Side-chain substitutions in a minibinder for ribonuclease VapC

The target was ribonuclease VapC from Pseudomonadota: MIAVVDASVAIKWFLFFRPDEDHADLALKILEETVLGKLKLVQPPHFIAEVAAVLARIKPDEAQDDLLDLLNIERGTVDTPEIHATALELAIRHQHHLFDTLYHAVALHTPGAILITADQRYFDKAKGEGRVILLSDWAPAA

The starting design was an 82-residue minibinder: DEEEKREKERRLAALKFLIRQMGRKYEKKKKKGDDDDDPNFPNEDDLMKAEKLFKEMEETDDPEEFEKLLEELLKLIRKMIQ

A model of the two together, with the target as the first chain:
Amino acid sequence: MIAVVDASVAIKWFLFFRPDEDHADLALKILEETVLGKLKLVQPPHFIAEVAAVLARIKPDEAQDDLLDLLNIERGTVDTPEIHATALELAIRHQHHLFDTLYHAVALHTPGAILITADQRYFDKAKGEGRVILLSDWAPAA
Amino acid sequence: DEEEKREKERRLAALKFLIRQMGRKYEKKKKKGDDDDDPNFPNEDDLMKAEKLFKEMEETDDPEEFEKLLEELLKLIRKMIQ
Repeated sequence: MIAVVDASVAIKWFLFFRPDEDHADLALKILEETVLGKLKLVQPPHFIAEVAAVLARIKPDEAQDDLLDLLNIERGTVDTPEIHATALELAIRHQHHLFDTLYHAVALHTPGAILITADQRYFDKAKGEGRVILLSDWAPAA
Repeated sequence: DEEEKREKERRLAALKFLIRQMGRKYEKKKKKGDDDDDPNFPNEDDLMKAEKLFKEMEETDDPEEFEKLLEELLKLIRKMIQ
């Protein structure tokens, strides 16, 4: 499968050891699926910067090491005019932040891709657009 | 051939990240003084085995051996994830 993950999912890779981090086990299983060759990650270009910004705020002492780990995670990066146009349309239609809708636009323009998100508010707004699933509803391939 | 080498490096990078998270979870357990007898929670022996398997995976050029080592390593990592 091809997946796009947003920062709400990716940050869980670095918070796994915290007992109050919901579904961090599922987020780590996404990485396991990439190792098995069952899942490929495709991301917009701002993905690294967005996760890094969160890490800088919530765990500044570890953020540089976590950034190195993030940079080494296998992913495709896509950036086209059509992705930007769709992301803008989604942001206006759903009154939602553009940097968040960019992830969904990548999924919509990548054949076979789905956005996996932990952002319940975005999912509730945009589920009718298709190609989006909550992390809590995602399962590894059998 | 270059594509196979890059794919191996990408898989190893993801595995290295997962092993690092095993280590972090183990260190958190030690600091809290939690019971070490949980068979589903990583212990020091699990971490040592995982690091040894990873090293063997880096060194092998045999795709069949690589996949066998991967299966063993993922068993250890899955204990951490649960």

The site on the target combined a hydrophobic surface (W13, F14, L28, L31, V35 and L36), a loop carrying F16 and F17, and acidic residues including E32, D65, D66, D69 and E74. The binder lay against it mainly through its first and third helices. All structures and binding effects described here were computed, and none was measured.

1. F17N in the binder was predicted to diminish binding. The phenylalanine had rested against target W13, F14, L31 and D69, whereas with asparagine the complex could not be modelled with confidence. A small polar amide was probably a poor replacement for a ring among these largely hydrophobic neighbours.

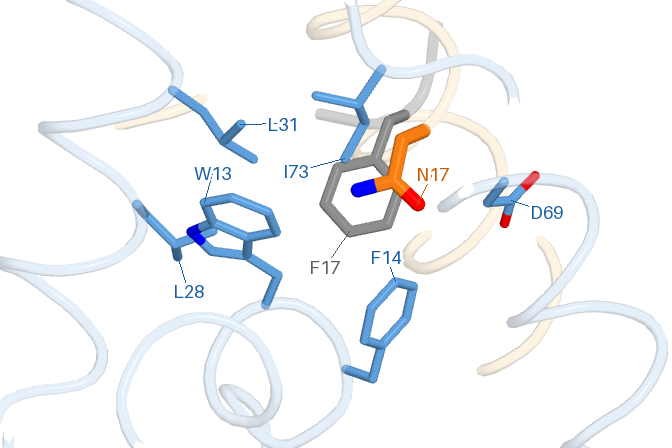
F17N is shown with target W13, F14, L31 and D69, with the old side chain in gray, the new one in orange and target residues in blue. These views use one predicted model apiece and draw its polar contacts as dashes; the text goes by what most predictions agree on, which may be fewer bonds.

2. Q21L left predicted affinity about level with the starting design. Glutamine had only grazed target W13 and D69, and leucine leaned on target F16 instead. The new hydrophobic contact brought no evident benefit, and the substitution was not kept.

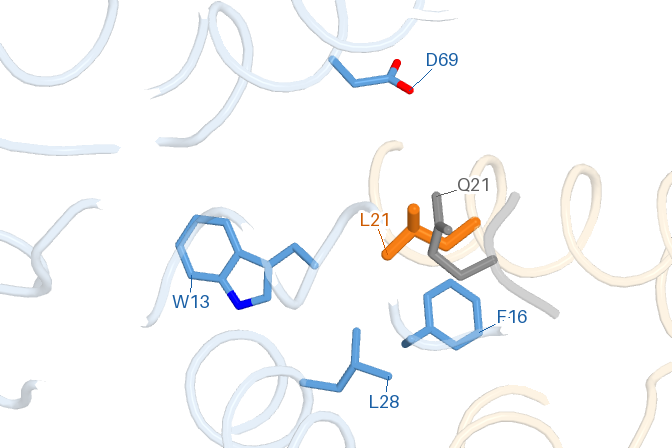
Q21L is shown with target W13, F16 and D69.

3. With F17K, predicted affinity fell sharply. The ring's contacts with target W13, F14, L31 and D69 again gave way to an uncertain binding arrangement. Lysine might in principle pair with target D69, but a flexible, charged chain apparently could not replace a broad nonpolar face.

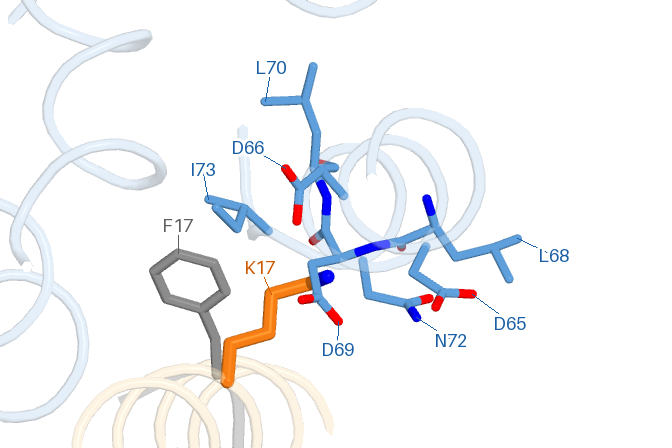
F17K is shown with target D66, D69 and I73, with the variant laid onto the earlier design's pose.

4. The variant combining F17S and Q21L was far less likely to bind, by the model. No reliable placement emerged, so neither new residue had contacts to interpret. Since Q21L alone had been neutral, the likely cause was serine, which removed nearly all the hydrophobic bulk at binder position 17.

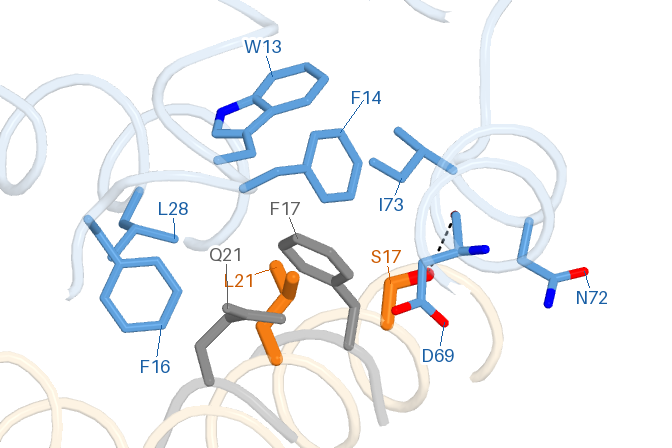
F17S and Q21L are shown with target W13, F14, F16 and D69.

5. L18M and K25R together were predicted to boost binding, and this variant became the running best. Methionine kept leucine's contact with target L31 and also reached target E32. Arginine lay against target F16 and F17, where lysine had met only F16. A flexible methionine can mould itself to a surface, and arginine's flat, charged tip suits aromatic rings, so either or both may have helped.

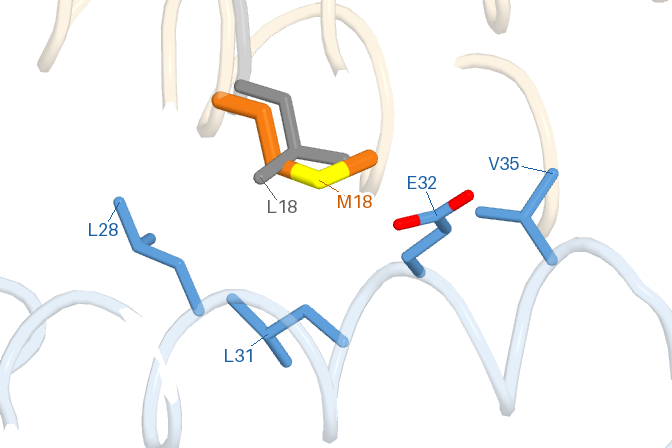
L18M is shown with target L28, L31, E32 and V35.

6. Q21I with I81N performed about as well as the running best in silico and was not adopted. Isoleucine at 21 turned several glancing contacts into packing on target F16. Asparagine at 81 kept target D25 and exchanged target L28 for F16, while binder M80 took over the L28 contact. That compensation may explain why a polar residue was tolerated.

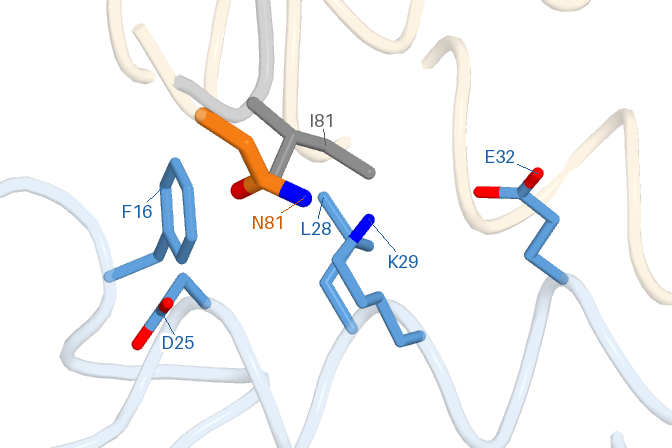
I81N is shown with target F16, D25 and L28.

7. Predicted affinity rose with R10N, which was carried forward. Arginine had formed a salt bridge with target E74, and asparagine made a hydrogen bond to the same residue while still packing against it. Exposed salt bridges are often worth little, and the shorter side chain may have lost less freedom on binding.

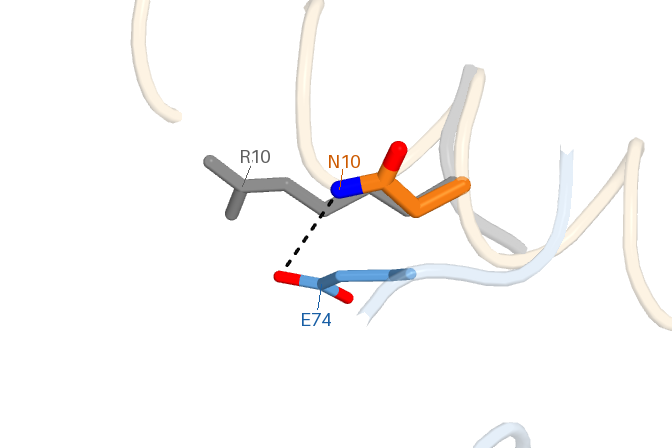
R10N is shown with target E74.

8. L74F was predicted to bind much more weakly than the running best. Leucine had sat against target E32 and L36, and phenylalanine kept both while adding target V35. The contacts alone did not explain the loss, although the rigid ring may have fitted poorly between the helices.

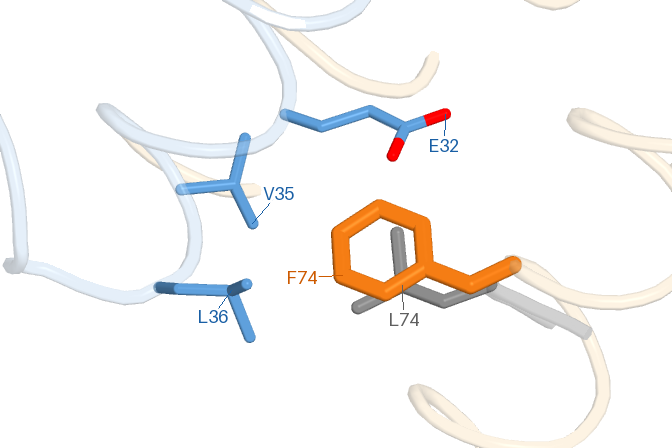
L74F is shown with target E32, V35 and L36.

9. The pair R20K and R24K outperformed the running best in silico and replaced it. Lysine at 20 formed salt bridges with target D65 and D69, where arginine had paired only with D69. Lysine at 24 kept the bridge to target D66 and remained near the like-charged target K59. Elsewhere, binder R25 gained a hydrogen bond to the backbone of target F16, binder I81 reached target K29, and binder A13 eased off target N72. Broader charge pairing was a plausible benefit, but neither substitution was tested alone.

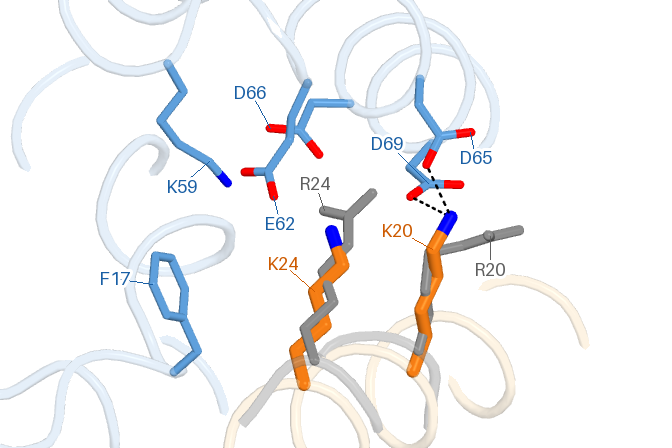
R24K and R20K are shown with target K59, D65, D66 and D69.

10. R25Y with F41K was predicted to diminish binding greatly. Arginine at 25 had packed on target F16 and F17 and hydrogen-bonded to the F16 backbone, whereas tyrosine merely brushed F16. In a binder loop, F41 had rested on target P19, and lysine found no lasting partner. Binder K24 gained contacts, but binder F17 lost target I73 and binder Q21 lost target F16. Both substitutions loosened the hold on the same target loop, so either could have been responsible.

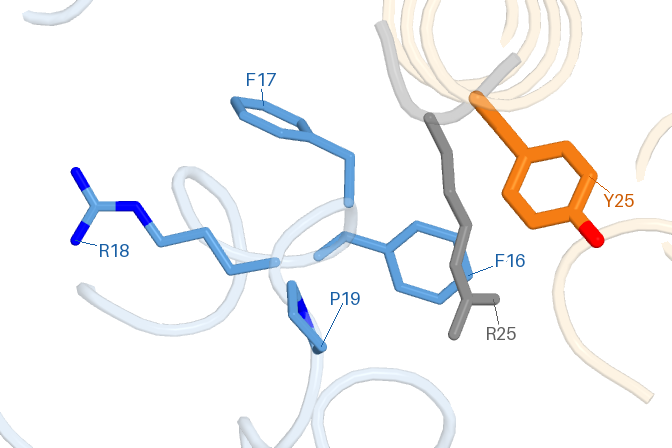
R25Y is shown with target F16, F17 and P19.

11. Combining M18L and M80I lowered predicted affinity. Leucine at 18 touched target L28 in place of L31 and E32, while isoleucine at 80 firmed up a faint contact with target F16. Binder F17 lost target I73, binder Q21 lost target F16, and binder R25 lost its hydrogen bond. This was consistent with methionine helping to seat the first helix, though M80I could also have contributed.

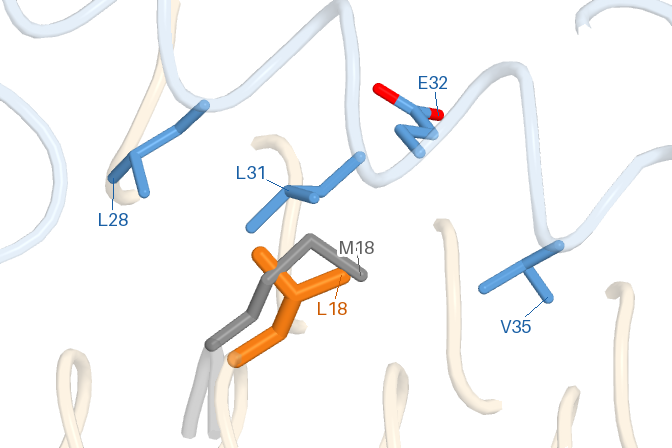
M18L is shown with target L28, L31 and E32.

12. Q21L, now made on the running best, was predicted to bind more weakly. Here glutamine already packed on target F16, and leucine traded that for marginal contacts with target W13 and L28. The same substitution had been neutral in the starting design, which suggests that its effect depended on the surrounding residues.

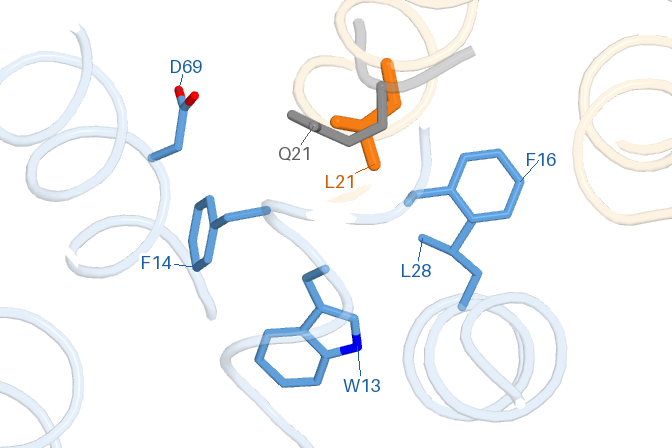
Q21L is shown with target W13, F16 and L28.

13. The variant carrying R25F and L74M badly underperformed in silico. Phenylalanine at 25 kept target F17 but lost both the packing and the hydrogen bond at target F16. Methionine at 74 kept target E32 but let go of L36. Binder N10 also lost its hydrogen bond to target E74. New salt bridges from binder K24 and K28 to target D65 and E62, respectively, evidently did not compensate.

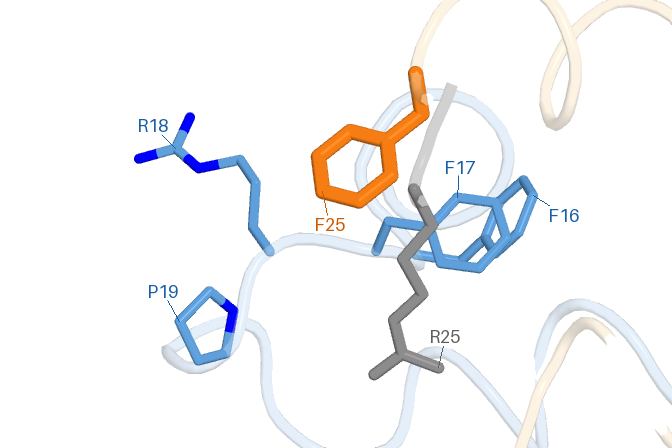
R25F is shown with target F16 and F17.

14. R25W with I81A was less likely to bind, by the model. Tryptophan lay on target F17 and R18, abandoning target F16 and its backbone. Alanine touched target F16 in place of D25, L28 and K29, and binder M18 and L74 both lost target E32. No aromatic residue at 25 had reproduced arginine's hydrogen bond, although each had come with a second substitution that might share the blame.

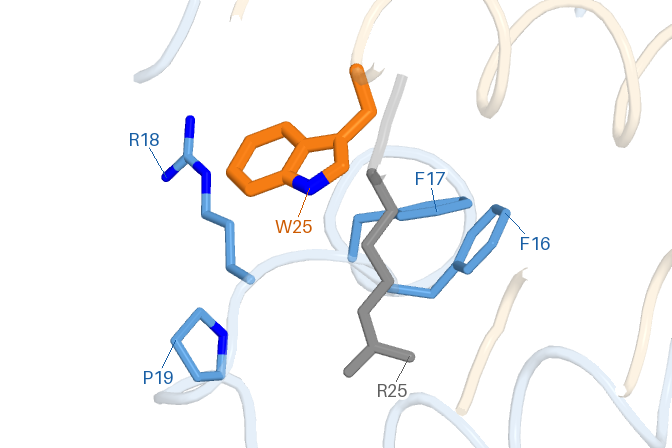
R25W is shown with target F16, F17 and R18.

15. I81Y made little difference to predicted binding and was not kept. Tyrosine preserved the packing on target D25, L28 and K29 and added a hydrogen bond to target E32. Binder M80 gained target F16, while binder F17 lost target I73. This position near the chain end seemed to have room for a ring without profiting from it.

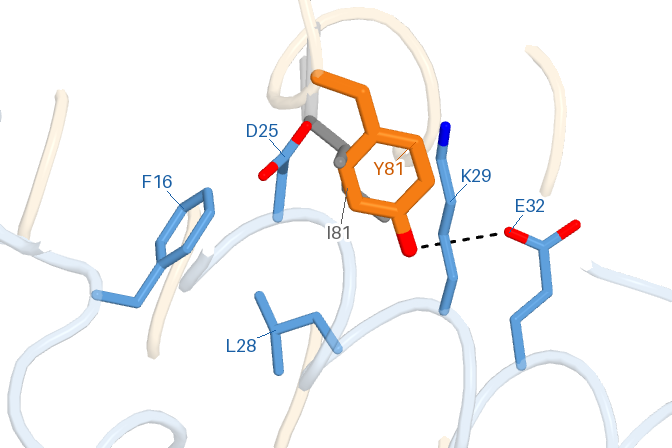
I81Y is shown with target D25, L28, K29 and E32.

16. Predicted affinity fell steeply with L15Y and L74I. Tyrosine at 15 stayed on target V35, but isoleucine at 74 hardly reached target E32 and L36. Binder A14 gained target V35, while binder R11 lost its hydrogen bond to the V35 backbone, binder M18 lost target L31 and binder F17 lost target I73. Isoleucine branches closer to the backbone than leucine and may have fallen short, though the tyrosine could also have displaced the first helix.

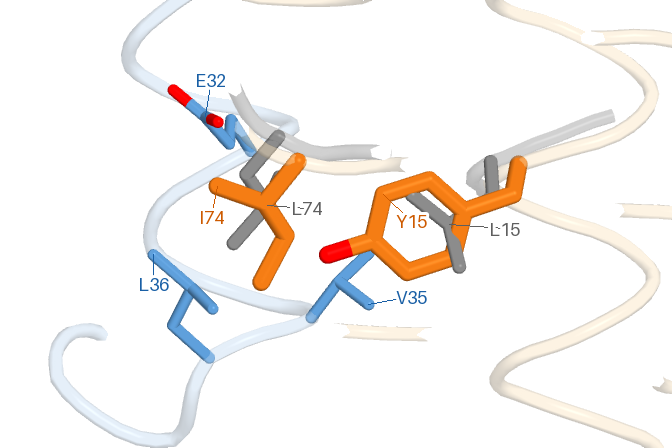
L74I and L15Y are shown with target E32, V35 and L36.

17. R11L together with A13I underperformed in silico. Leucine at 11 still packed on target V35, but its side chain could not donate arginine's hydrogen bond to that residue's backbone. Isoleucine at 13 made fuller contact with target N72 than alanine had, and binder L70 lost target V35. The weakened hold around target V35 was a plausible cause.

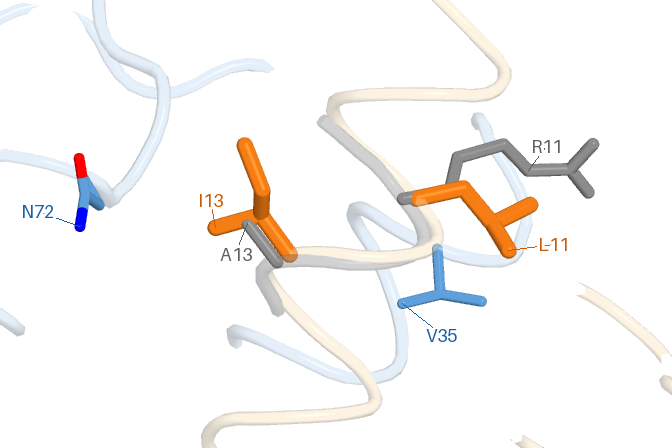
R11L and A13I are shown with target V35 and N72.

18. M18Y with I81T was predicted to bind far more weakly. Tyrosine packed on target L28 as well as L31 and E32, and hydrogen-bonded to the backbone of L28 and E32. Threonine, however, exchanged target D25, L28 and K29 for F16, while binder F17 lost target I73 and binder R25 lost its hydrogen bond. The bulky ring may have shifted the first helix, but its effect could not be separated from the threonine's.

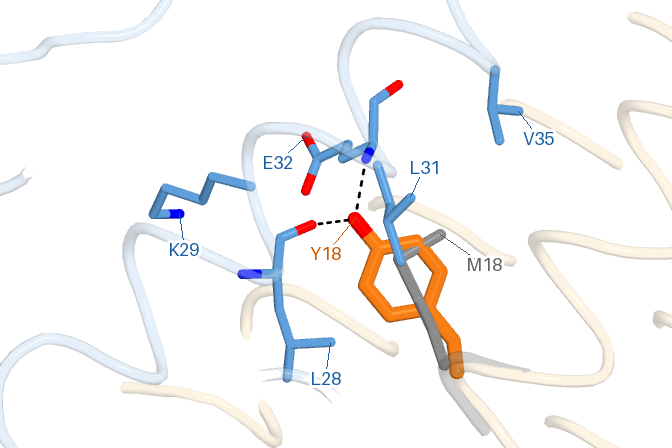
M18Y is shown with target L28, L31 and E32.

19. A13I alone left predicted affinity essentially unchanged and was not adopted. Isoleucine again turned a slight touch on target N72 into packing. Its neutrality pointed to R11L as the likely source of the loss in variant 17.

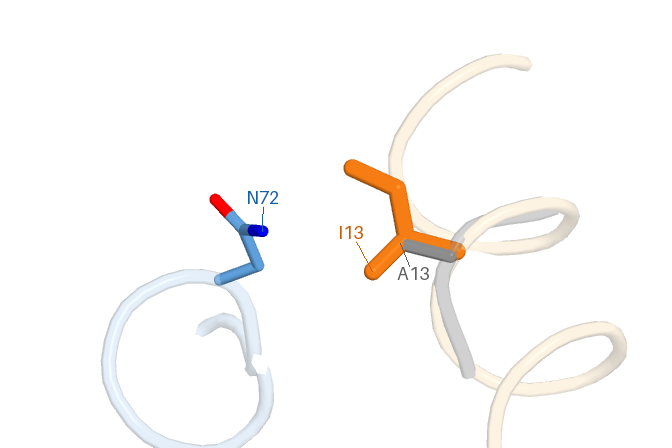
A13I is shown with target N72.

The best design overall was variant 9, carrying R10N, L18M, R20K, R24K and K25R. It had a confidently modelled interface and was predicted to bind far more tightly than the starting design.

Its sequence was: DEEEKREKENRLAALKFMIKQMGKRYEKKKKKGDDDDDPNFPNEDDLMKAEKLFKEMEETDDPEEFEKLLEELLKLIRKMIQ

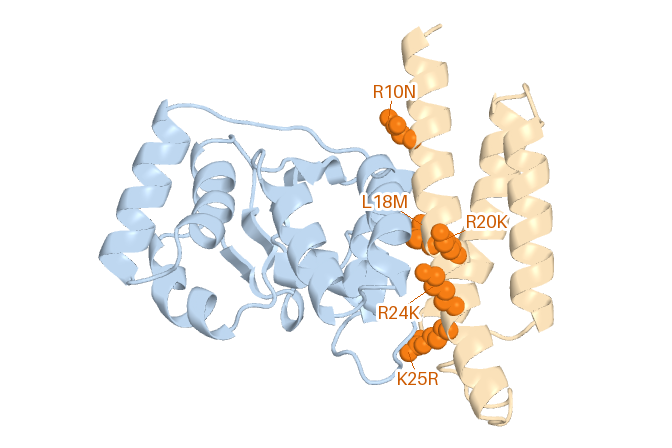
The whole final complex is shown with the target in pale blue, the binder in pale orange and the side chains that differ from the start as orange spheres.

For this target, the predictions favored a hydrophobic core flanked by polar and positively charged side chains. At the core were binder F17, against target W13, F14, L31 and I73, and binder L74, against target E32 and L36, with methionine at 18 alongside. Around them, the predictions favored lysines at binder 20 and 24 facing target D65, D66 and D69, and asparagine at 10 facing target E74. They also favored arginines at binder 11 and 25, hydrogen-bonded to the backbone of target V35 and F16 respectively, and glutamine over leucine at 21 in the final setting. Binder positions 13 and 81 tolerated some change without gain.

The clearest things to avoid, by the model, were polar or charged residues at binder 17 and phenylalanine at 74. Other replacements at 74 and aromatic residues at 18 or 25 also fared poorly, though only in combinations. Extra contacts often brought no predicted benefit, particularly when established ones were lost elsewhere.